Mutating a nanobody against a lipopolysaccharide-assembly protein

The target is a lipopolysaccharide-assembly protein from Bacteroidota: MRVLSIIVLLLTTGLTSCWPTSVSFNDTGSLHACLKHFQMDPLENSAPNAPINYPIELTEAIKSGIQNNTRLLLSGENTKPQVTITGKITNYVVSPIALQEGDNAAQNRLTVSATMDIYFDCPNDNYTHEMKVVSTRFADYNSSQDISSIESQLLSEINTQIVQDVINQILSNW

The starting nanobody, numbered sequentially along its chain, is: QVQLQESGGGLVQAGGSLRLSCAASGSISDDDIVGWYRQAPGKQREFVAISFDGFTNYAGSVKGRFTISRDNAKNTVYLQMNSLEPEDTAVYYCNVVKGNNEYWGQGTQVTVSA

The two are predicted to dock like this:
Amino acid sequence: MRVLSIIVLLLTTGLTSCWPTSVSFNDTGSLHACLKHFQMDPLENSAPNAPINYPIELTEAIKSGIQNNTRLLLSGENTKPQVTITGKITNYVVSPIALQEGDNAAQNRLTVSATMDIYFDCPNDNYTHEMKVVSTRFADYNSSQDISSIESQLLSEINTQIVQDVINQILSNW
Amino acid sequence: QVQLQESGGGLVQAGGSLRLSCAASGSISDDDIVGWYRQAPGKQREFVAISFDGFTNYAGSVKGRFTISRDNAKNTVYLQMNSLEPEDTAVYYCNVVKGNNEYWGQGTQVTVSA
């Protein structure tokens, strides 16, 4: 019993020691060769306070981010995508935040959450995979500012972060 | 197995042009994915350009200034870099994907002075 347990332990430690040697560059070597085209459905809106146009704006930001920062091309009319993205905006909330120091004016936080499913489908290469991105991102602003006057700037900051979460997940090594 | 060798890097002033070449030791066909990536000091490697199946795509920061091309008869991939900016300073890597196999060159330094 003890000798068998020692052998099993040694084998498991040997297998784990081989994994670190495969670390590579962050953004290109992780995509399977069959992944060439992507498509993204317009995001659904499940956040009652989100601006009416925000789902479309975030959808287009994600599409542009993928096309500008990965090798994936947006699928055309006659091309079948191997990567498909769907999702929804689940939260859009303004909340006050506590000051760390001093008597400065209070700050507010705009928080946006989105949940996306990313489907990889290359059946001829036995490559079929799903992953989920849950992204919750925020931008802070001075409570003396009217959010309606700065909302576009805040959403631009938030969208950049959400886009990076999606790209990082697409490029993750699995 | 394919080996890749980049050339054509160097020092150039802002606004100048360079042409990078990547010689492959094996054949390149139109359905192979060919690309260029770059890594600036202290930064992660980033996508620059890609070509496959008659399509091309570029990173937003280089679109309109850089052109990827290939000569499959010579097993060579090119990157024409025009209107270079100091922000383009990096090591440039050639990449070829054939089937399930991915190949990288060792890189060529491009330095753009103000």

All structures and outcomes here are computed predictions, and none has been measured in an experiment.

1. What happens if the binder takes F52E/V97Y? In CDR2, F52 lies against target K36, H37 and L73, while V97 in CDR3 rests on target A33. The pair is predicted to impair binding, so the starting design remains the parent. The mutant cannot be placed reliably on the target. Putting a charge on a partly nonpolar patch could be costly, as could crowding target A33, but the two effects cannot be separated.

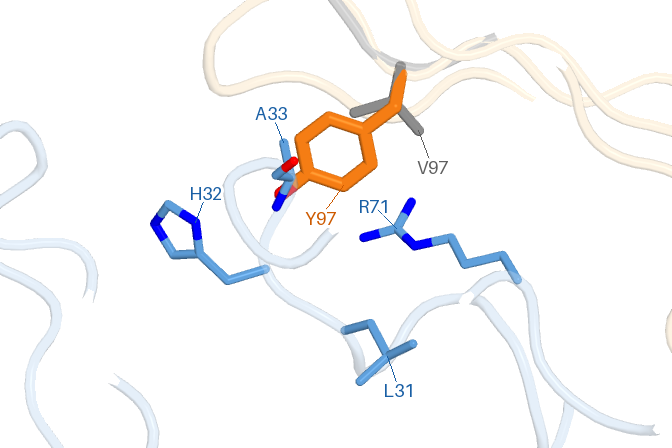
V97Y, laid onto the parent's pose near target L31, H32, A33 and R71, with the old side chain gray, the new one orange and target residues blue. Each close-up shows one of several predicted models, with close polar atoms joined by dashes; only those that persist from model to model count as bonds in the text.

2. Binder E102, in CDR3, only grazes target T28 and G29. What does E102Y do? It is predicted to improve binding greatly, and this mutant becomes the parent. The tyrosine lies against target G29 and A33 and hydrogen-bonds to R71 and to the backbone of G29 and L31. Binder Y37 also gains contact with target D27. Tyrosine probably suits this loop because its ring covers small residues while its hydroxyl reaches polar partners.

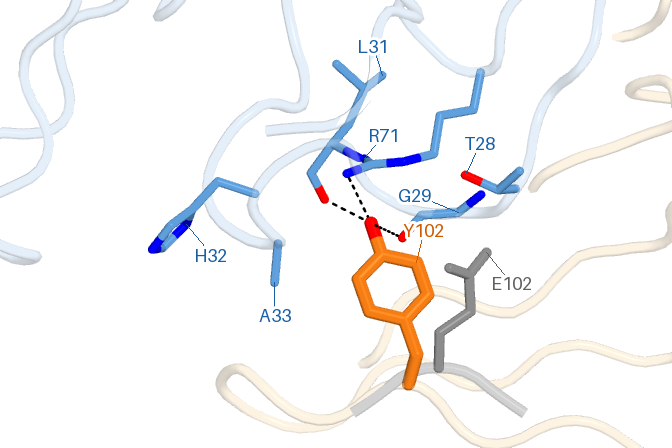
E102Y among target T28, G29, L31, H32, A33 and R71.

3. How does T56I/N57D fare in CDR2? Binder T56 hardly reaches target L73, whereas N57 leans on L73 and hydrogen-bonds to the backbone of target Q67. Predicted binding is severely impaired, and the parent stays. No dependable pose emerges. Aspartate lacks the amide that lets asparagine donate a hydrogen bond, which may break the backbone link, although T56I could share the blame.

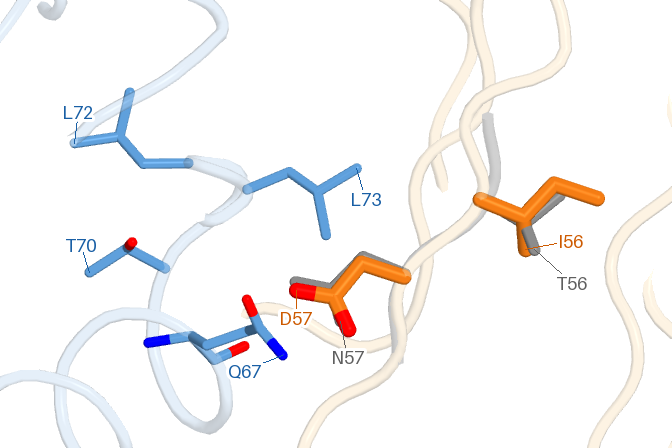
T56I/N57D, laid onto the parent's pose beside target Q67, T70, L72 and L73.

4. Binder F55 contacts target H37, L73 and T79, and Y102 holds the loop around target G29. What if both become glutamate, in F55E/Y102E? This is predicted to impair binding greatly, and neither mutation is kept. Both glutamates merely skim the target, and the pose shifts. Binder N100 gains a hydrogen bond to target D125, but binder D31, Y37 and Q44 lose contacts. Undoing the earlier tyrosine gain probably explains much of this, while the share of F55E is unknown.

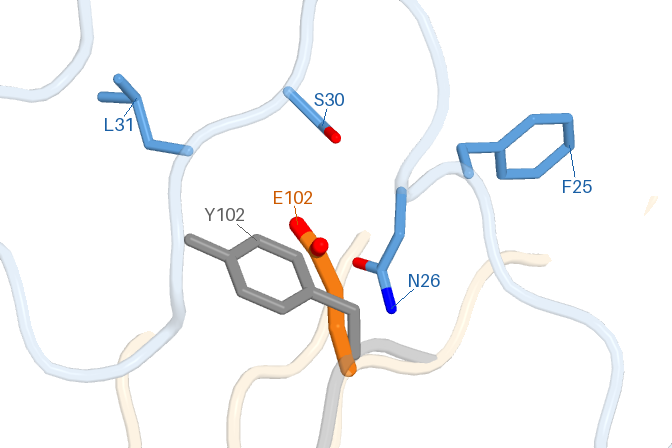
Y102E near target F25, N26, S30 and L31, with the parent laid onto the mutant's pose.

5. What should we expect from I50R/F55Y, given that binder I50 in CDR2 rests against target R71, and F55 against target H37, L73 and T79? The prediction is a large impairment of binding, so the parent is retained. With no trustworthy pose, the cause is uncertain. An arginine beside target R71 would bring like charges together, but the added hydroxyl at binder position 55 might also fit poorly.

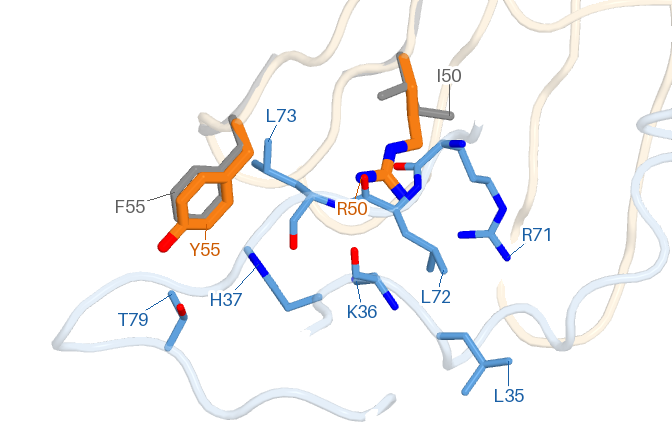
I50R/F55Y, laid onto the parent's pose near target K36, H37, R71, L73 and T79.

6. Binder A59, at the end of CDR2, just brushes target N68. Does the much larger side chain of A59Y matter? Predicted binding is essentially unchanged, and the mutation is left behind. The tyrosine settles against target N69, while binder Y102 loses its packing against target G29. The gain and loss may offset each other, so a new contact need not mean a better design.

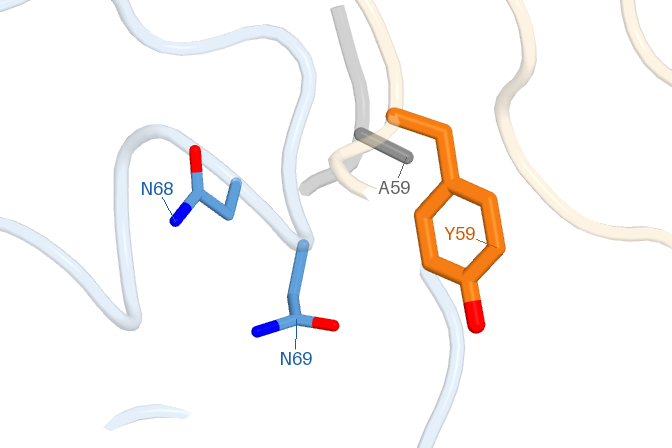
A59Y beside target N68 and N69.

7. In CDR3, G99 lightly touches target A33, and N100 sits at the fringe of target H32, A33 and D125. What comes of G99W/N100T? The mutant is predicted to impair binding and is set aside. The tryptophan only skirts target A33 and D125, and the threonine scarcely meets A33. These contacts explain little, though the binder's loop may depend on glycine's flexibility or asparagine's polar group.

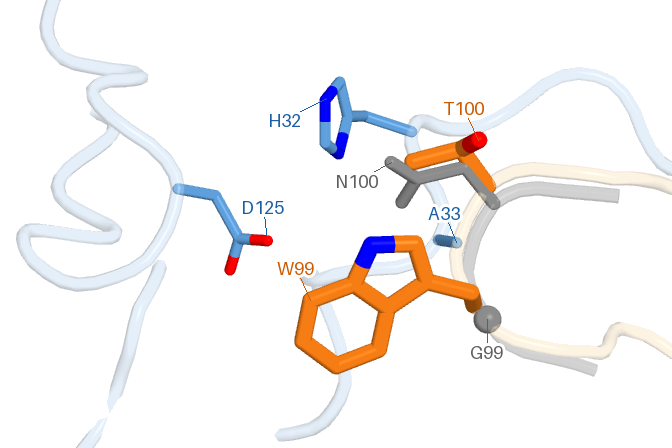
G99W/N100T near target H32, A33 and D125.

8. Binder Y102 covers target G29 and A33 and bonds to R71 and the loop backbone. How does another aromatic residue compare, in Y102W? Tryptophan is predicted to impair binding sharply, so tyrosine stays. The complex has no well-defined arrangement. Tryptophan is bulkier and has no hydroxyl, which suggests that this site needs a particular shape and hydrogen-bonding geometry as well as a ring.

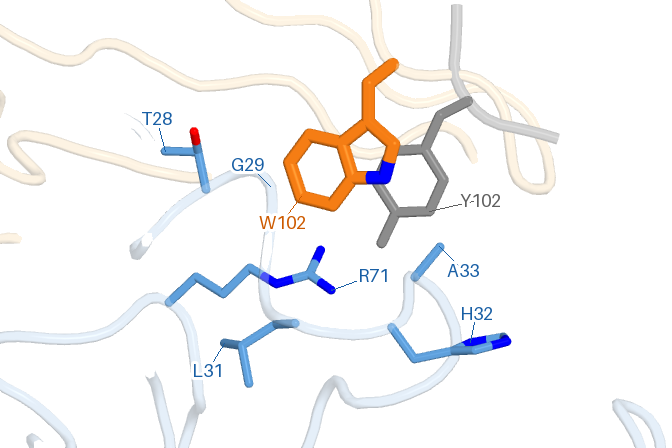
Y102W among target T28, G29, L31, H32, A33 and R71.

9. And what if that same tyrosine on the target loop gives way to something smaller, in Y102L? This is predicted to impair binding greatly, and the parent stands. Leucine makes only glancing contact with target G29, and binder Q44 loses its contact with target N26. Hydrophobicity alone seems insufficient, since the leucine side chain can neither reach as far as tyrosine nor form its hydrogen bonds.

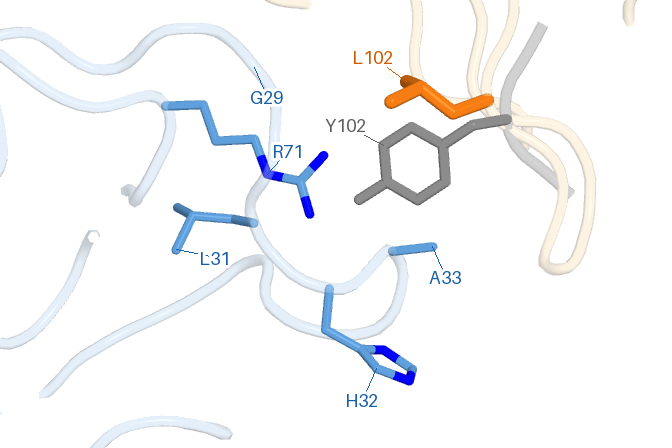
Y102L near target G29, L31, H32, A33 and R71.

10. Binder N57 both touches target L73 and hydrogen-bonds to the backbone of target Q67. Which way does the similarly sized but nonpolar N57L go? Binding is predicted to be heavily impaired, and asparagine is kept. No reliable pose is available to inspect. Still, neither leucine nor the earlier aspartate can donate a side-chain hydrogen bond, so the amide is probably what matters here.

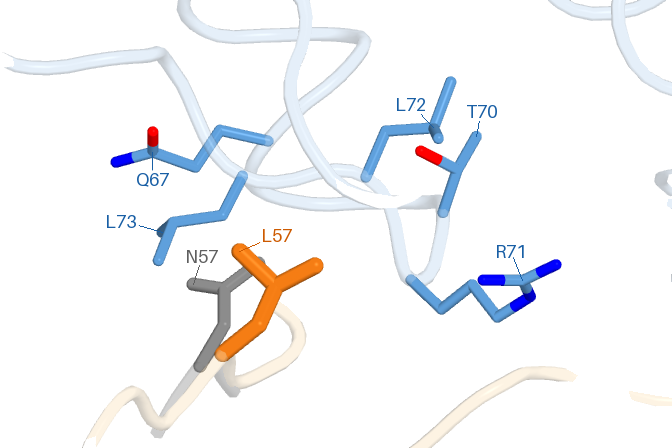
N57L, laid onto the parent's pose beside target Q67, T70, R71, L72 and L73.

11. In the parent, I33 of CDR1 lies against target K36. What follows from moving its side-chain branch with I33L? The mutation is predicted to improve binding, and this mutant is the new parent. Leucine still lies against target K36, while binder Q44 no longer rests on target N26. The contacts do not account for the gain; perhaps leucine's shape fits more comfortably along the lysine's hydrocarbon stem.

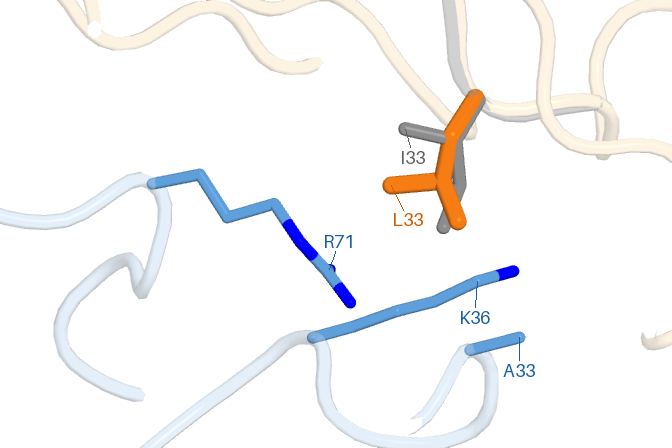
I33L near target A33, K36 and R71, with the earlier parent laid onto the mutant's pose.

12. The ring of binder F52 spans target K36, H37 and L73. What does F52L change? Predicted binding stays about level, and the parent keeps F52. Leucine retains contact with target K36 and L73, and binder I50 now meets L73 too. Meanwhile target K36 loses its hydrogen bond with binder D31, its packing with L33 and its salt bridge with D53. A smaller hydrophobic residue appears adequate, and those lost interactions may contribute little or be compensated.

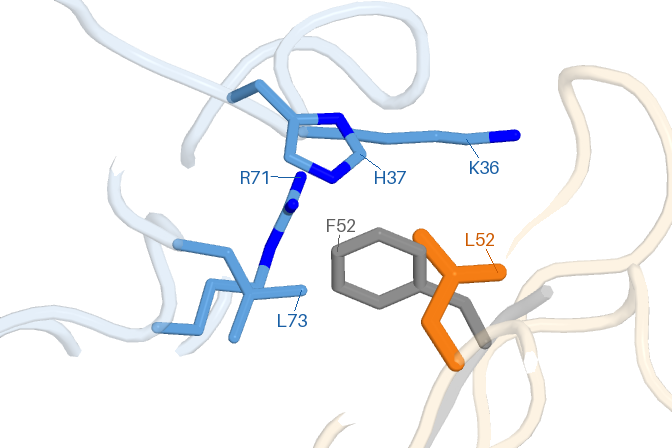
F52L beside target K36, H37, R71 and L73.

13. Binder F55 sits against target H37, L73 and T79, while Y58, also in CDR2, has only marginal contact with target Q67 and N68. Where does F55V/Y58H lead? Together they are predicted to improve binding, and both pass into the parent. Valine keeps only the contact with target L73, and histidine grazes Q67. Binder R45 gains packing against target T28, but binder D31 and D53 lose their bonds to target K36, and N57 loses one to the backbone of target T70. Smaller side chains may let the nanobody seat differently, though the contacts give no clear explanation and neither mutation can be credited alone.

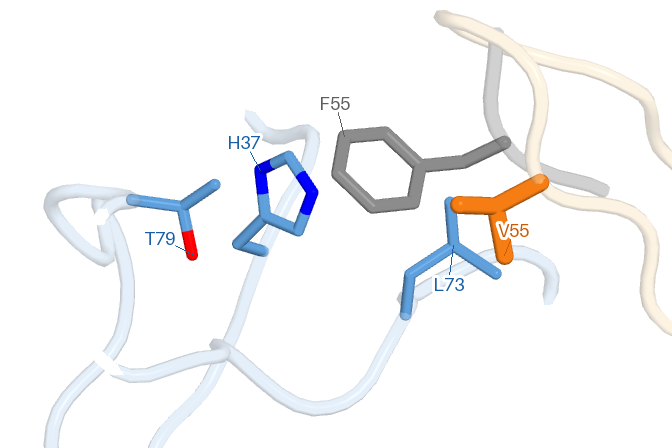
F55V beside target H37, L73 and T79.

14. What about moving a ring from CDR3 to CDR1 with L33F/Y102A? Binder L33 now contacts target K36 and R71, while Y102 covers target G29, L31 and A33 and bonds to R71 and the L31 backbone. The exchange is predicted to impair binding severely and is dropped. Phenylalanine keeps leucine's partners, but alanine makes no lasting contact. Losing tyrosine is the likelier cause, given the other mutants at 102, although L33F is untested alone.

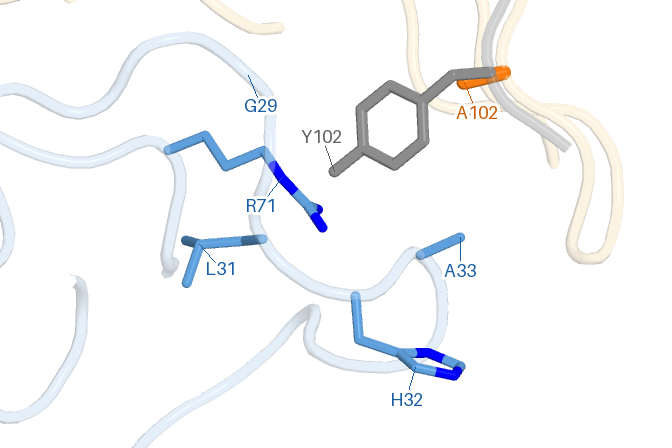
Y102A near target G29, L31, H32, A33 and R71.

15. Binder F52 still lies against target H37, L73 and the positively charged K36. How does an acidic residue do there, in F52D? It is predicted to impair binding greatly, so phenylalanine remains. Aspartate touches target K36 and forms a salt bridge with it, but leaves H37 and L73. Binder N57 gains contact with target L73, and binder R45 loses its packing against target T28. Since leucine is tolerated and both mutants with an acid here fare poorly, nonpolar coverage probably matters more than charge pairing.

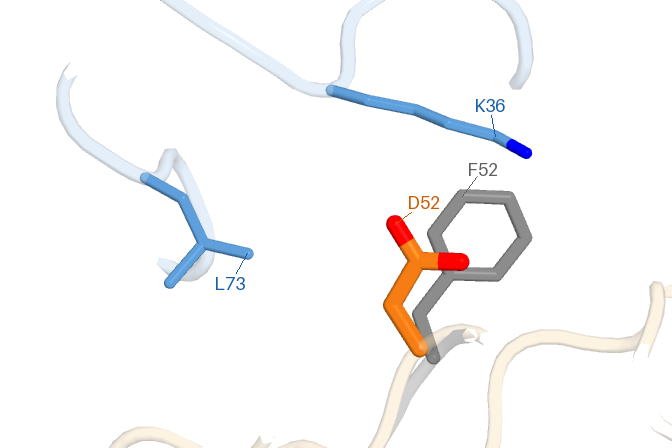
F52D near target K36 and L73, with the parent laid onto the mutant's pose.

The best design is mutant 13, which carries I33L/F55V/Y58H/E102Y. It is predicted to bind far better than the starting nanobody, and its interface is modelled with confidence.

Its sequence is: QVQLQESGGGLVQAGGSLRLSCAASGSISDDDLVGWYRQAPGKQREFVAISFDGVTNHAGSVKGRFTISRDNAKNTVYLQMNSLEPEDTAVYYCNVVKGNNYYWGQGTQVTVSA

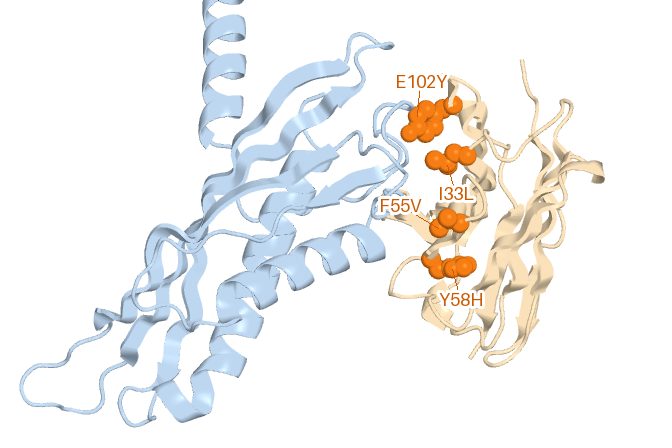
The whole final complex, with the target pale blue, the binder pale orange and the side chains that differ from the start as orange spheres.

So what does this target want from a binder? Above all, the predictions favor tyrosine at binder position 102, covering the target loop from G29 to A33 and hydrogen-bonding to its backbone and to R71. They also favor asparagine at 57 for the backbone of target Q67, and a hydrophobic residue at 52, phenylalanine or leucine, over target K36 and L73. Leucine is preferred to isoleucine at 33, and valine at 55 with histidine at 58 is favored as a pair. Binder framework residues, including Y37, R45, F47 and W104, also meet the target, but no mutant tests them.

The predictions argue against tryptophan, leucine or glutamate at 102, leucine at 57 and aspartate at 52, even though that aspartate makes a salt bridge. Arginine at 50, aspartate at 57 and bulky rings at 97 or 99 deserve caution, with less certainty, because each appears only alongside another mutation.